Biochemist: The target is a bacterial N-acetylglutamate synthase, possibly just one domain of it, and the binder is a nanobody.

Target sequence: MKYHHKQFRAVQNTKNGETSTDTVFTYYQHGKILTGDYSGGQILKGHLIGLVDENGQIDMRYHQINTKGELMTGTCFSKPEIMPNGKIRLHEIWEWTSGDRSKGTSILEEL

Starting nanobody: EVQLVESGGGVVQPGGSLRLSCAASGFTISDYPMYWYRQAAGIERELIAAILEDGDTFYVDSVKGRFTISRDNSENTMYLQMNSLRAEDTGLYYCATWQPNSDGRVSFYWGQGTLVTVSS

Predicted complex (target, then binder):
């Protein structure tokens, strides 16, 4: 699975998350190392770093500053799916490591 | 052990309705995202609907407005109500869940599928 220079948008997230359809992610990949930047919606600036396995699954850590000026951090596991049009859908299970430390699920789709 | 068992498939005429069930065991259905996929002949499995742990739902465009995903937490069972069925809805329907396991990995669990045939 190749993520380098691909963009994603959140199409669904549990209500306790901060990403939305206005949030755009840009991914960069060098070998098994993934990095990314994102912003939009409730997020002023976000960064992630992760490890991509042989099946394209991603184990990542993220941090972001929301529109309330709060620094939020979390973990996320991401599973890729190839859509009929050949683009990637990501199924994500995430957990806040700050704030209320709640868990959630999101779906991202490649732009 | 996570197990998912689909039922409710059958033969139906175009425009008809079916309700699929996914009985889950080995976990609490409301703690994890749950999915419906379908597989037509010669095509890979494709996501059609999801219900997230907080009850929010997601549908792909081809089924939006016709299919409804739901769950009954007391029965630990997810459902797919399919209305206005079309020939292109024919396929094997699978339920699935994506969840972390004790090894720090994440696993996607599938049922065995239930066949839906839409034919005149």
């Amino acid at each position: 699975m190749k993520y380098h220079h691909k963009q994603f948008r959140a199409v669904q997230n549990t209500k306790n998350g901060e990403t939305s359809t206005d949030t755009v992610f840009t991914y960069y990949q060098h070998g098994k190392i993934l990095t990314g930047d994102y912003s939009g919606g409730q997020i002023l600036k976000g960064h992630l770093i992760g490890l991509v396995d042989e099946n394209g699954q991603i184990d990542m850590r993220y941090h972001q500053i929301n529109t309330k000026g709060e620094l939020m951090t979390g973990t996320c596991f991401s599973k890729p799916e190839i859509m009929p049009n050949g683009k990637i859908r990501l199924h994500e299970i995430w957990e806040w490591t700050s704030g209320d430390r709640s868990k959630g699920t999101s779906i991202l789709e490649e732009l | 052990e996570v197990q998912l068992v689909e039922s409710g498939g059958g033969v139906v005429q175009p425009g008809g309705s079916l309700r699929l069930s996914c009985a889950a065991s080995g976990f609490t259905i409301s703690d994890y995202p749950m999915y419906w996929y379908r597989q037509a002949a010669g095509i890979e499995r494709e996501l059609i609907a999801a219900i997230l742990e907080d009850g929010d739902t997601f549908y792909v465009d081809s089924v939006k407005g016709r299919f409804t995903i739901s769950r009954d937490n007391s029965e630990n069972t997810m459902y797919l109500q399919m209305n206005s069925l079309r020939a292109e809805d024919t396929g094997l329907y699978y339920c699935a869940t994506w969840q972390p396991n004790s090894d720090g990995r994440v696993s996607f669990y599938w049922g065995q599928g239930t066949l839906v045939t839409v034919s005149s």

Where is the site?

Structural biologist: It spreads across a face of beta strands and adjoining loop residues. Every structure and binding effect we discuss is a computed prediction, not a measurement. Numbering runs sequentially along each chain, without an antibody scheme, and mutations are always in the binder.

Biochemist: The starting nanobody is our working design. In CDR2, L52 rests against target Q12, N13, T14 and T105. Is L52Y likely to make the binder stickier?

Structural biologist: No, likely far less sticky. The variant has no reliable bound arrangement, so its contacts are unknown. The site may fit leucine's shape too closely to accept a ring.

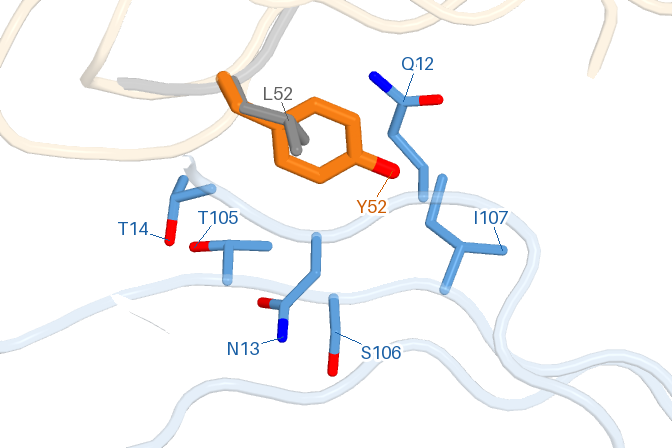
L52Y overlaid on the earlier pose, with the old side chain gray, the new one orange, and target residues including Q12, T14 and T105 blue. These views use one predicted model apiece and draw its polar contacts as dashes; the discussion ignores those that don't recur across predictions.

Biochemist: F58 in CDR2 covers target V11, Q12 and I107, while F108 in CDR3 meets target K79. Does F58P with F108L leave binding unchanged?

Structural biologist: No, predicted binding goes down sharply, and the binder's placement becomes uncertain. Proline removes an aromatic surface and could distort the backbone, but either mutation may be responsible.

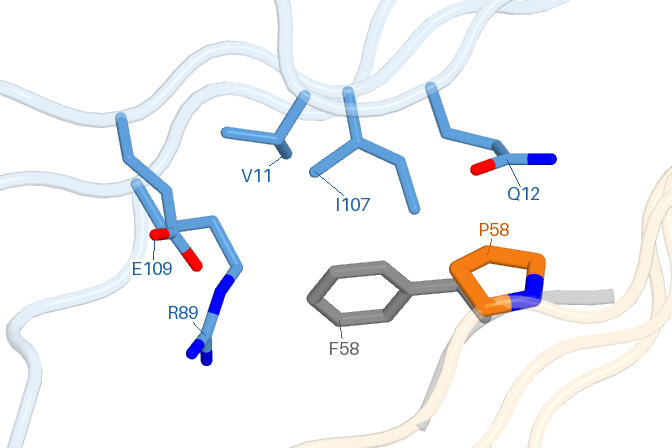
F58P overlaid on the earlier pose, near target V11, Q12 and I107.

Biochemist: Back at the leucine beside target Q12 through T14 and T105, could L52Q weaken the interaction?

Structural biologist: Yes, it likely weakens it greatly, with no trustworthy complex to inspect. Glutamine is nearer leucine's size than tyrosine is, which suggests that a branched, nonpolar shape matters as well as volume.

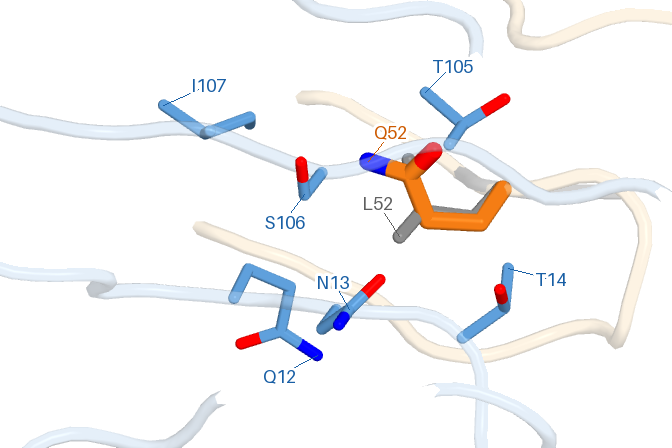
L52Q overlaid on the earlier pose, near target Q12, N13, T14 and T105.

Biochemist: T57 in CDR2 makes a backbone hydrogen bond to target Q12, next to the binder's F58 on target V11 and I107. Would T57S with F58L bind better or worse than the working design?

Structural biologist: Much worse, by prediction, and the new contacts cannot be assigned. Serine can make the same backbone bond, so I suspect the missing ring, though this pair doesn't isolate it.

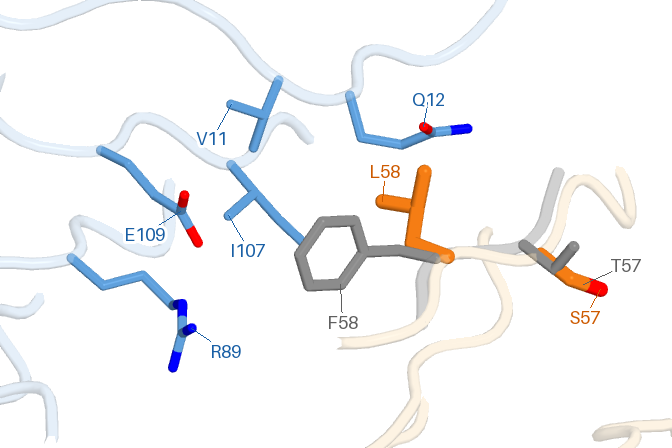
T57S and F58L overlaid on the earlier pose, near target V11, Q12 and I107.

Biochemist: P33 in CDR1 leans on target T105. Is P33S likely to make the binder stickier?

Structural biologist: No, likely much less sticky, and no dependable binding geometry emerges. Proline offers a small nonpolar surface and restrains the backbone, and serine may give up both advantages.

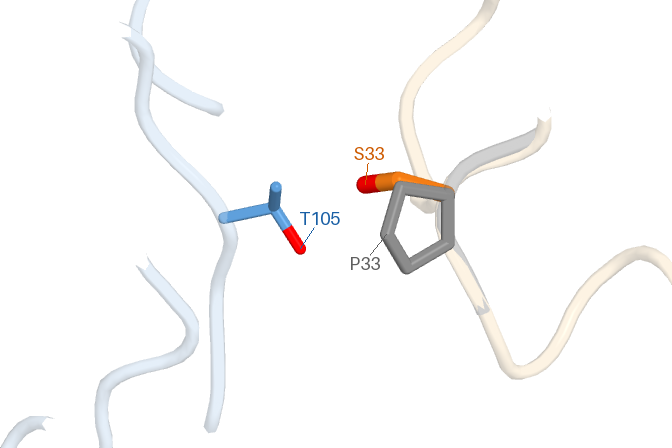
P33S overlaid on the earlier pose, beside target T105.

Biochemist: V106 in CDR3 touches target F77. Does V106P leave binding unchanged?

Structural biologist: No, predicted binding goes up greatly, and V106P enters the working design. Proline reaches target F77 and I93. Binder F108 gains contact with target H91, although binder L47 loses a backbone hydrogen bond to target E81. Proline may hold the loop in a shape that suits this hydrophobic patch.

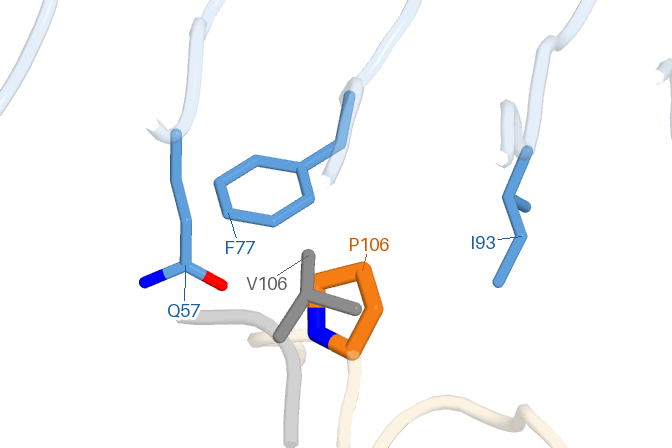
V106P with target Q57, F77 and I93.

Biochemist: R105 in CDR3 forms a salt bridge with target D53 and lies against target F77. Could R105L weaken the interaction when paired with F58L, at the ring covering target V11, Q12 and I107?

Structural biologist: Yes, it likely weakens it severely, leaving no credible docked arrangement. Both variants containing F58L fare badly, which casts suspicion on it, but removing arginine's charge could also contribute.

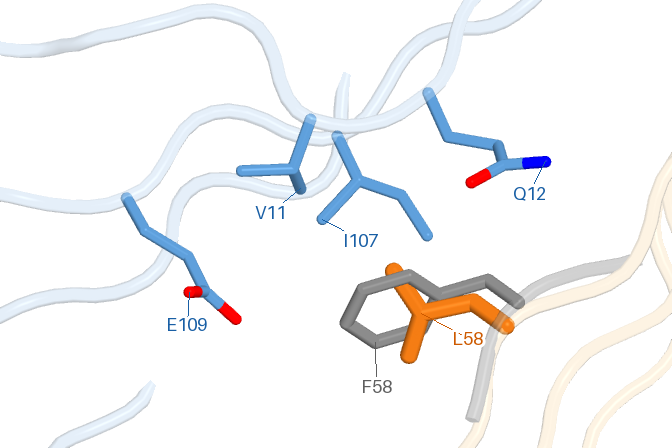
F58L with target V11, Q12, I107 and E109.

Biochemist: W98 in CDR3 spans target F77, S78, K79, H91 and I93. Would the W98Y variant bind better or worse than the working design?

Structural biologist: Far worse, in the prediction. Tyrosine retains target K79, H91 and I93 but misses F77 and S78. Tryptophan's larger double ring probably bridges these neighboring strands more fully.

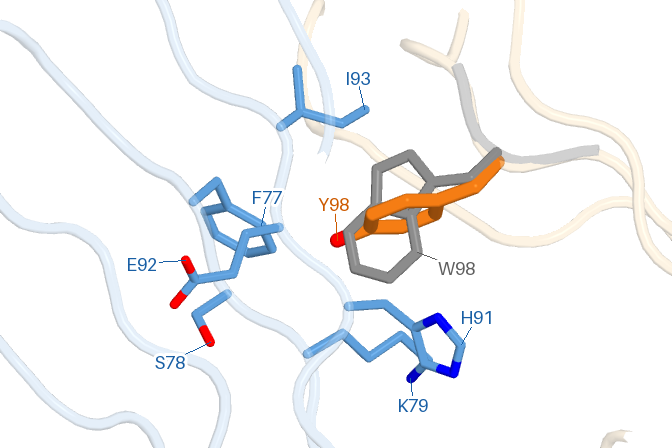
W98Y with target F77, S78, K79, H91 and I93.

Biochemist: E53 in CDR2 contacts target T14 and hydrogen-bonds to target T105. Is E53A likely to make the binder stickier?

Structural biologist: No, likely far less sticky. Alanine makes no lasting contact. Binder L52 also loses target T105, and binder W98 loses target F77 and H91, so glutamate may help seat the wider interface.

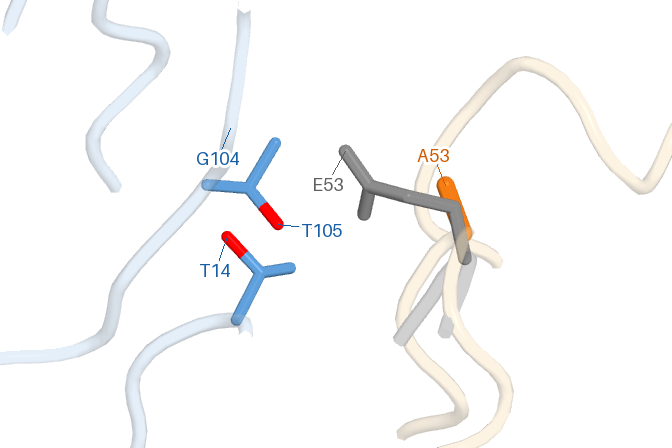
E53A with target T14, G104 and T105.

Biochemist: A50 in CDR2 only grazes target I107. Does A50E leave binding unchanged?

Structural biologist: No, computed binding drops steeply, and the binder cannot be placed with confidence. A longer, charged side chain may be crowded and poorly hydrated beside that nonpolar isoleucine.

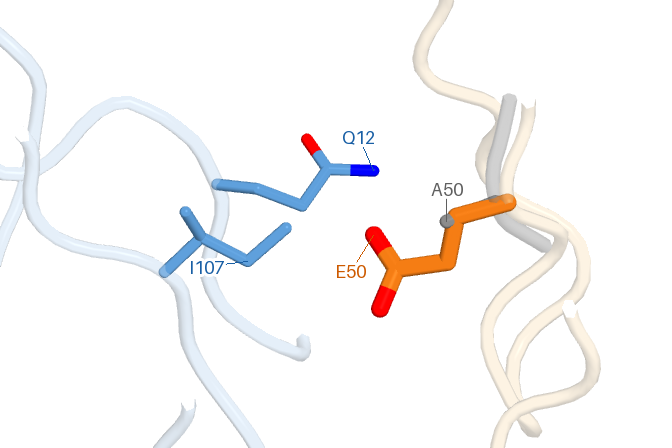
A50E with target Q12 and I107.

Biochemist: Binder F108 now lies against target K79 and H91. Could F108Y weaken the interaction?

Structural biologist: Yes, it likely weakens it a great deal. Tyrosine hydrogen-bonds to target H91, but the binder's framework Y37 loses its own bond to that histidine, and binder E53 loses target T14. The added hydroxyl may compete with an existing partner.

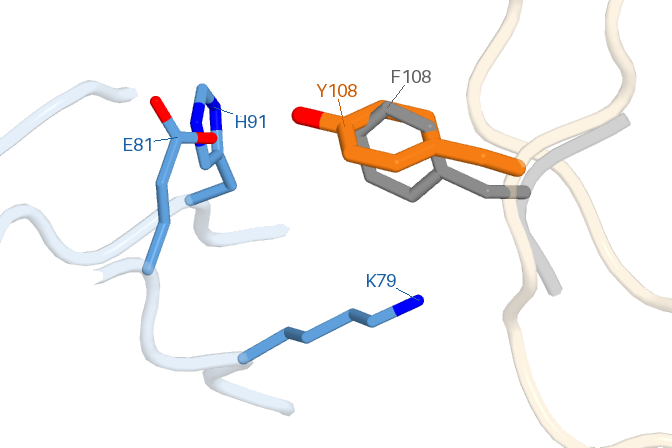
F108Y with target K79, E81 and H91.

Biochemist: In the working design, neither P100 nor D103 in CDR3 touches the target consistently. Would P100R with D103N bind better or worse?

Structural biologist: Better, by prediction, and both are carried forward. R100 just brushes target F77 and I93, while N103 has no persistent contact. Those contacts don't explain the gain, and neither mutation can be credited alone.

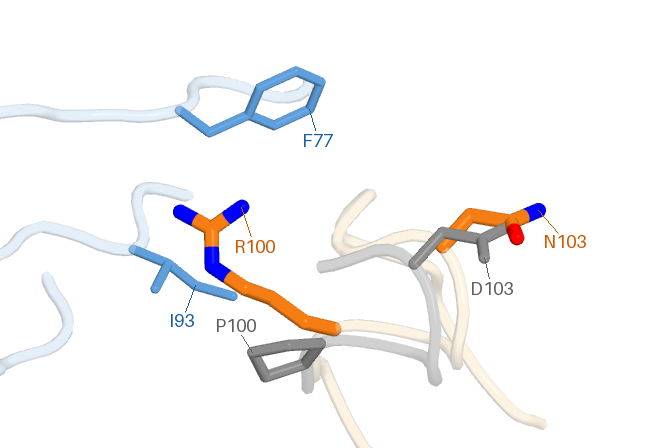
P100R and D103N with target F77 and I93.

Biochemist: Binder P33 still sits against target T105. Is P33T likely to make the binder stickier?

Structural biologist: No, likely much less sticky. Threonine keeps that contact and adds a hydrogen bond, but binder L52 slips off target T105. Taken with serine, this suggests that a hydroxyl cannot make up for proline's shape and rigidity.

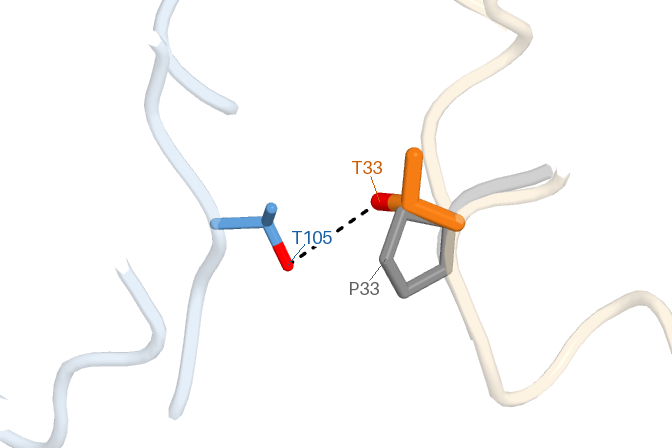
P33T beside target T105.

Biochemist: Binder L52 and E53 both touch target T14 and T105, with the leucine also meeting Q12 and N13. Does L52M with E53N leave binding unchanged?

Structural biologist: No, modelled binding falls a long way. Methionine trades target N13 for I107, and asparagine keeps the hydrogen bond to T105. Binder D56 gains a hydrogen bond to target Q12, but binder W98 loses target H91. Leucine's branching or glutamate's reach and charge may be what is missing.

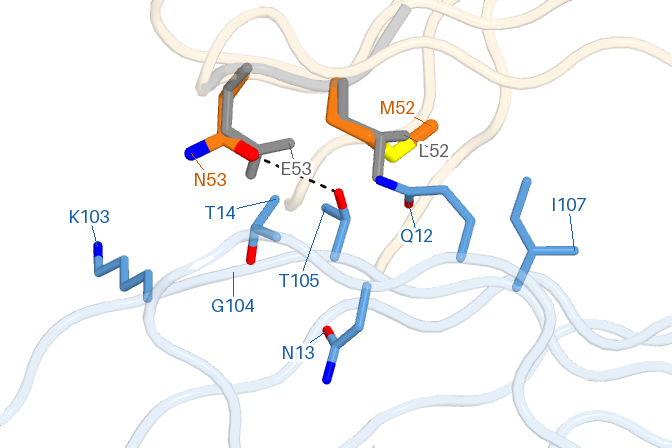
L52M and E53N with target Q12, N13, T14, T105 and I107.

Biochemist: Could E53V with F108Q weaken the interaction? The glutamate engages target T14 and T105, and the phenylalanine target K79 and H91.

Structural biologist: Yes, it likely weakens it greatly. Valine touches target G104 and T105 without the hydrogen bond, and glutamine keeps only K79. Binder P33 and R100 gain packing against target I93 and F77 respectively, while binder Y37 loses its bond to target H91. The lost hydrogen bonds may outweigh the added packing, though the mutations' effects can't be separated.

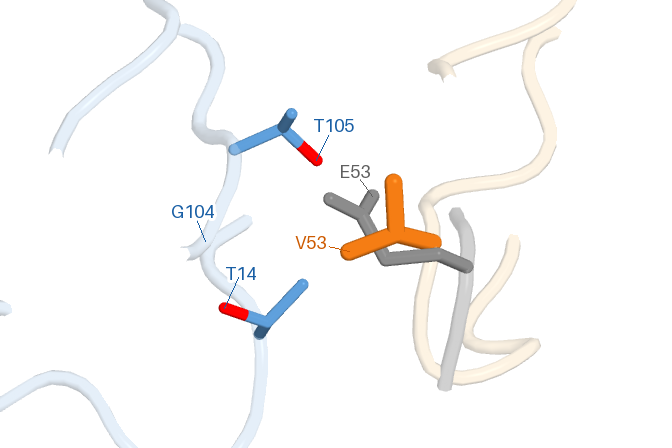
E53V with target T14, G104 and T105.

Biochemist: In CDR3, Q99 skims target I93 and S107 has no stable contact. Would Q99R with S107V bind better or worse than the working design?

Structural biologist: Worse, according to the prediction. Neither new side chain holds on to the target, so the contacts offer little explanation. A change in the loop's preferred shape is possible.

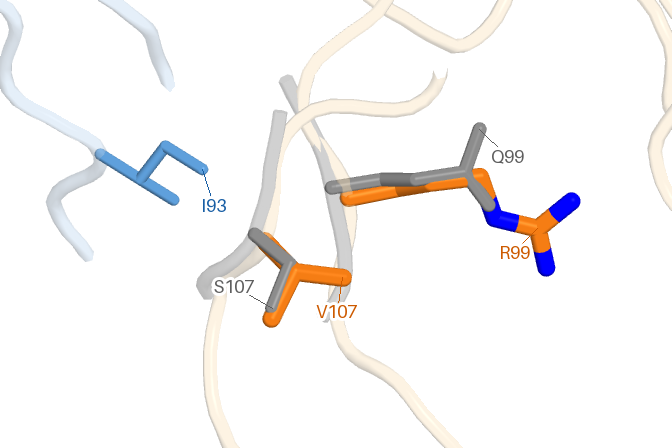
Q99R and S107V with target I93.

Biochemist: At the phenylalanine against target K79 and H91, is F108E likely to make the binder stickier?

Structural biologist: Yes, likely stickier, and it joins the working design. Glutamate still lies along target K79 and adds a salt bridge to it. Binder L47 gains contact with target H91, and binder R100 hydrogen-bonds to target T75, including its backbone. Charge pairing is a plausible reason, since leucine, tyrosine and glutamine cannot supply it.

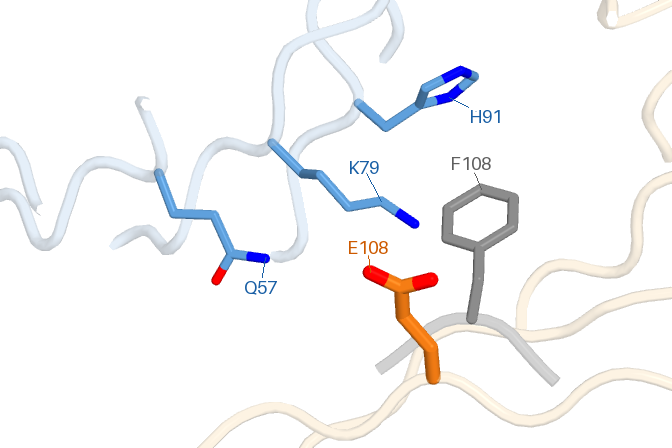
F108E with target Q57, K79 and H91.

Biochemist: Which design comes out best overall?

Structural biologist: The one carrying P100R, D103N, V106P and F108E, all in CDR3. It is predicted to bind far better than the start, with a confidently modelled interface.

Its sequence is: EVQLVESGGGVVQPGGSLRLSCAASGFTISDYPMYWYRQAAGIERELIAAILEDGDTFYVDSVKGRFTISRDNSENTMYLQMNSLRAEDTGLYYCATWQRNSNGRPSEYWGQGTLVTVSS

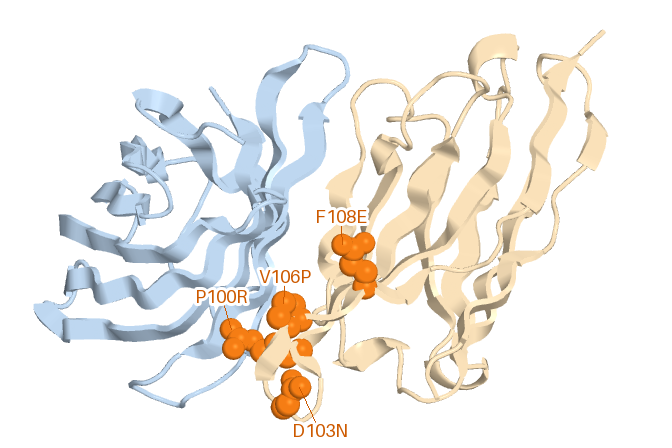
The whole final complex, with the target pale blue, the binder pale orange, and side chains that differ from the start as orange spheres.

Biochemist: So what does this target want from a binder?

Structural biologist: Around target V11 to K15, T105 and I107, the predictions favor a binder with proline at 33, leucine at 52, a hydrogen-bonding glutamate at 53 and probably phenylalanine at 58. Binder D54 and D56 pair with target K15, and binder Y37 bonds to target E81 and H91, though no variant tests those positions.

Across target F77, K79 and I93, they favor a broad tryptophan at binder position 98, a rigid proline at 106 and an acidic side chain at 108. Binder R100 and R105 both end up against target F77, with R105 now pairing with target D59, but their individual worth is unresolved.

They argue against a large, charged residue at binder position 50, a smaller ring at 98, and hydroxyls at 33 or 108, where a new hydrogen bond comes with the loss of established contacts.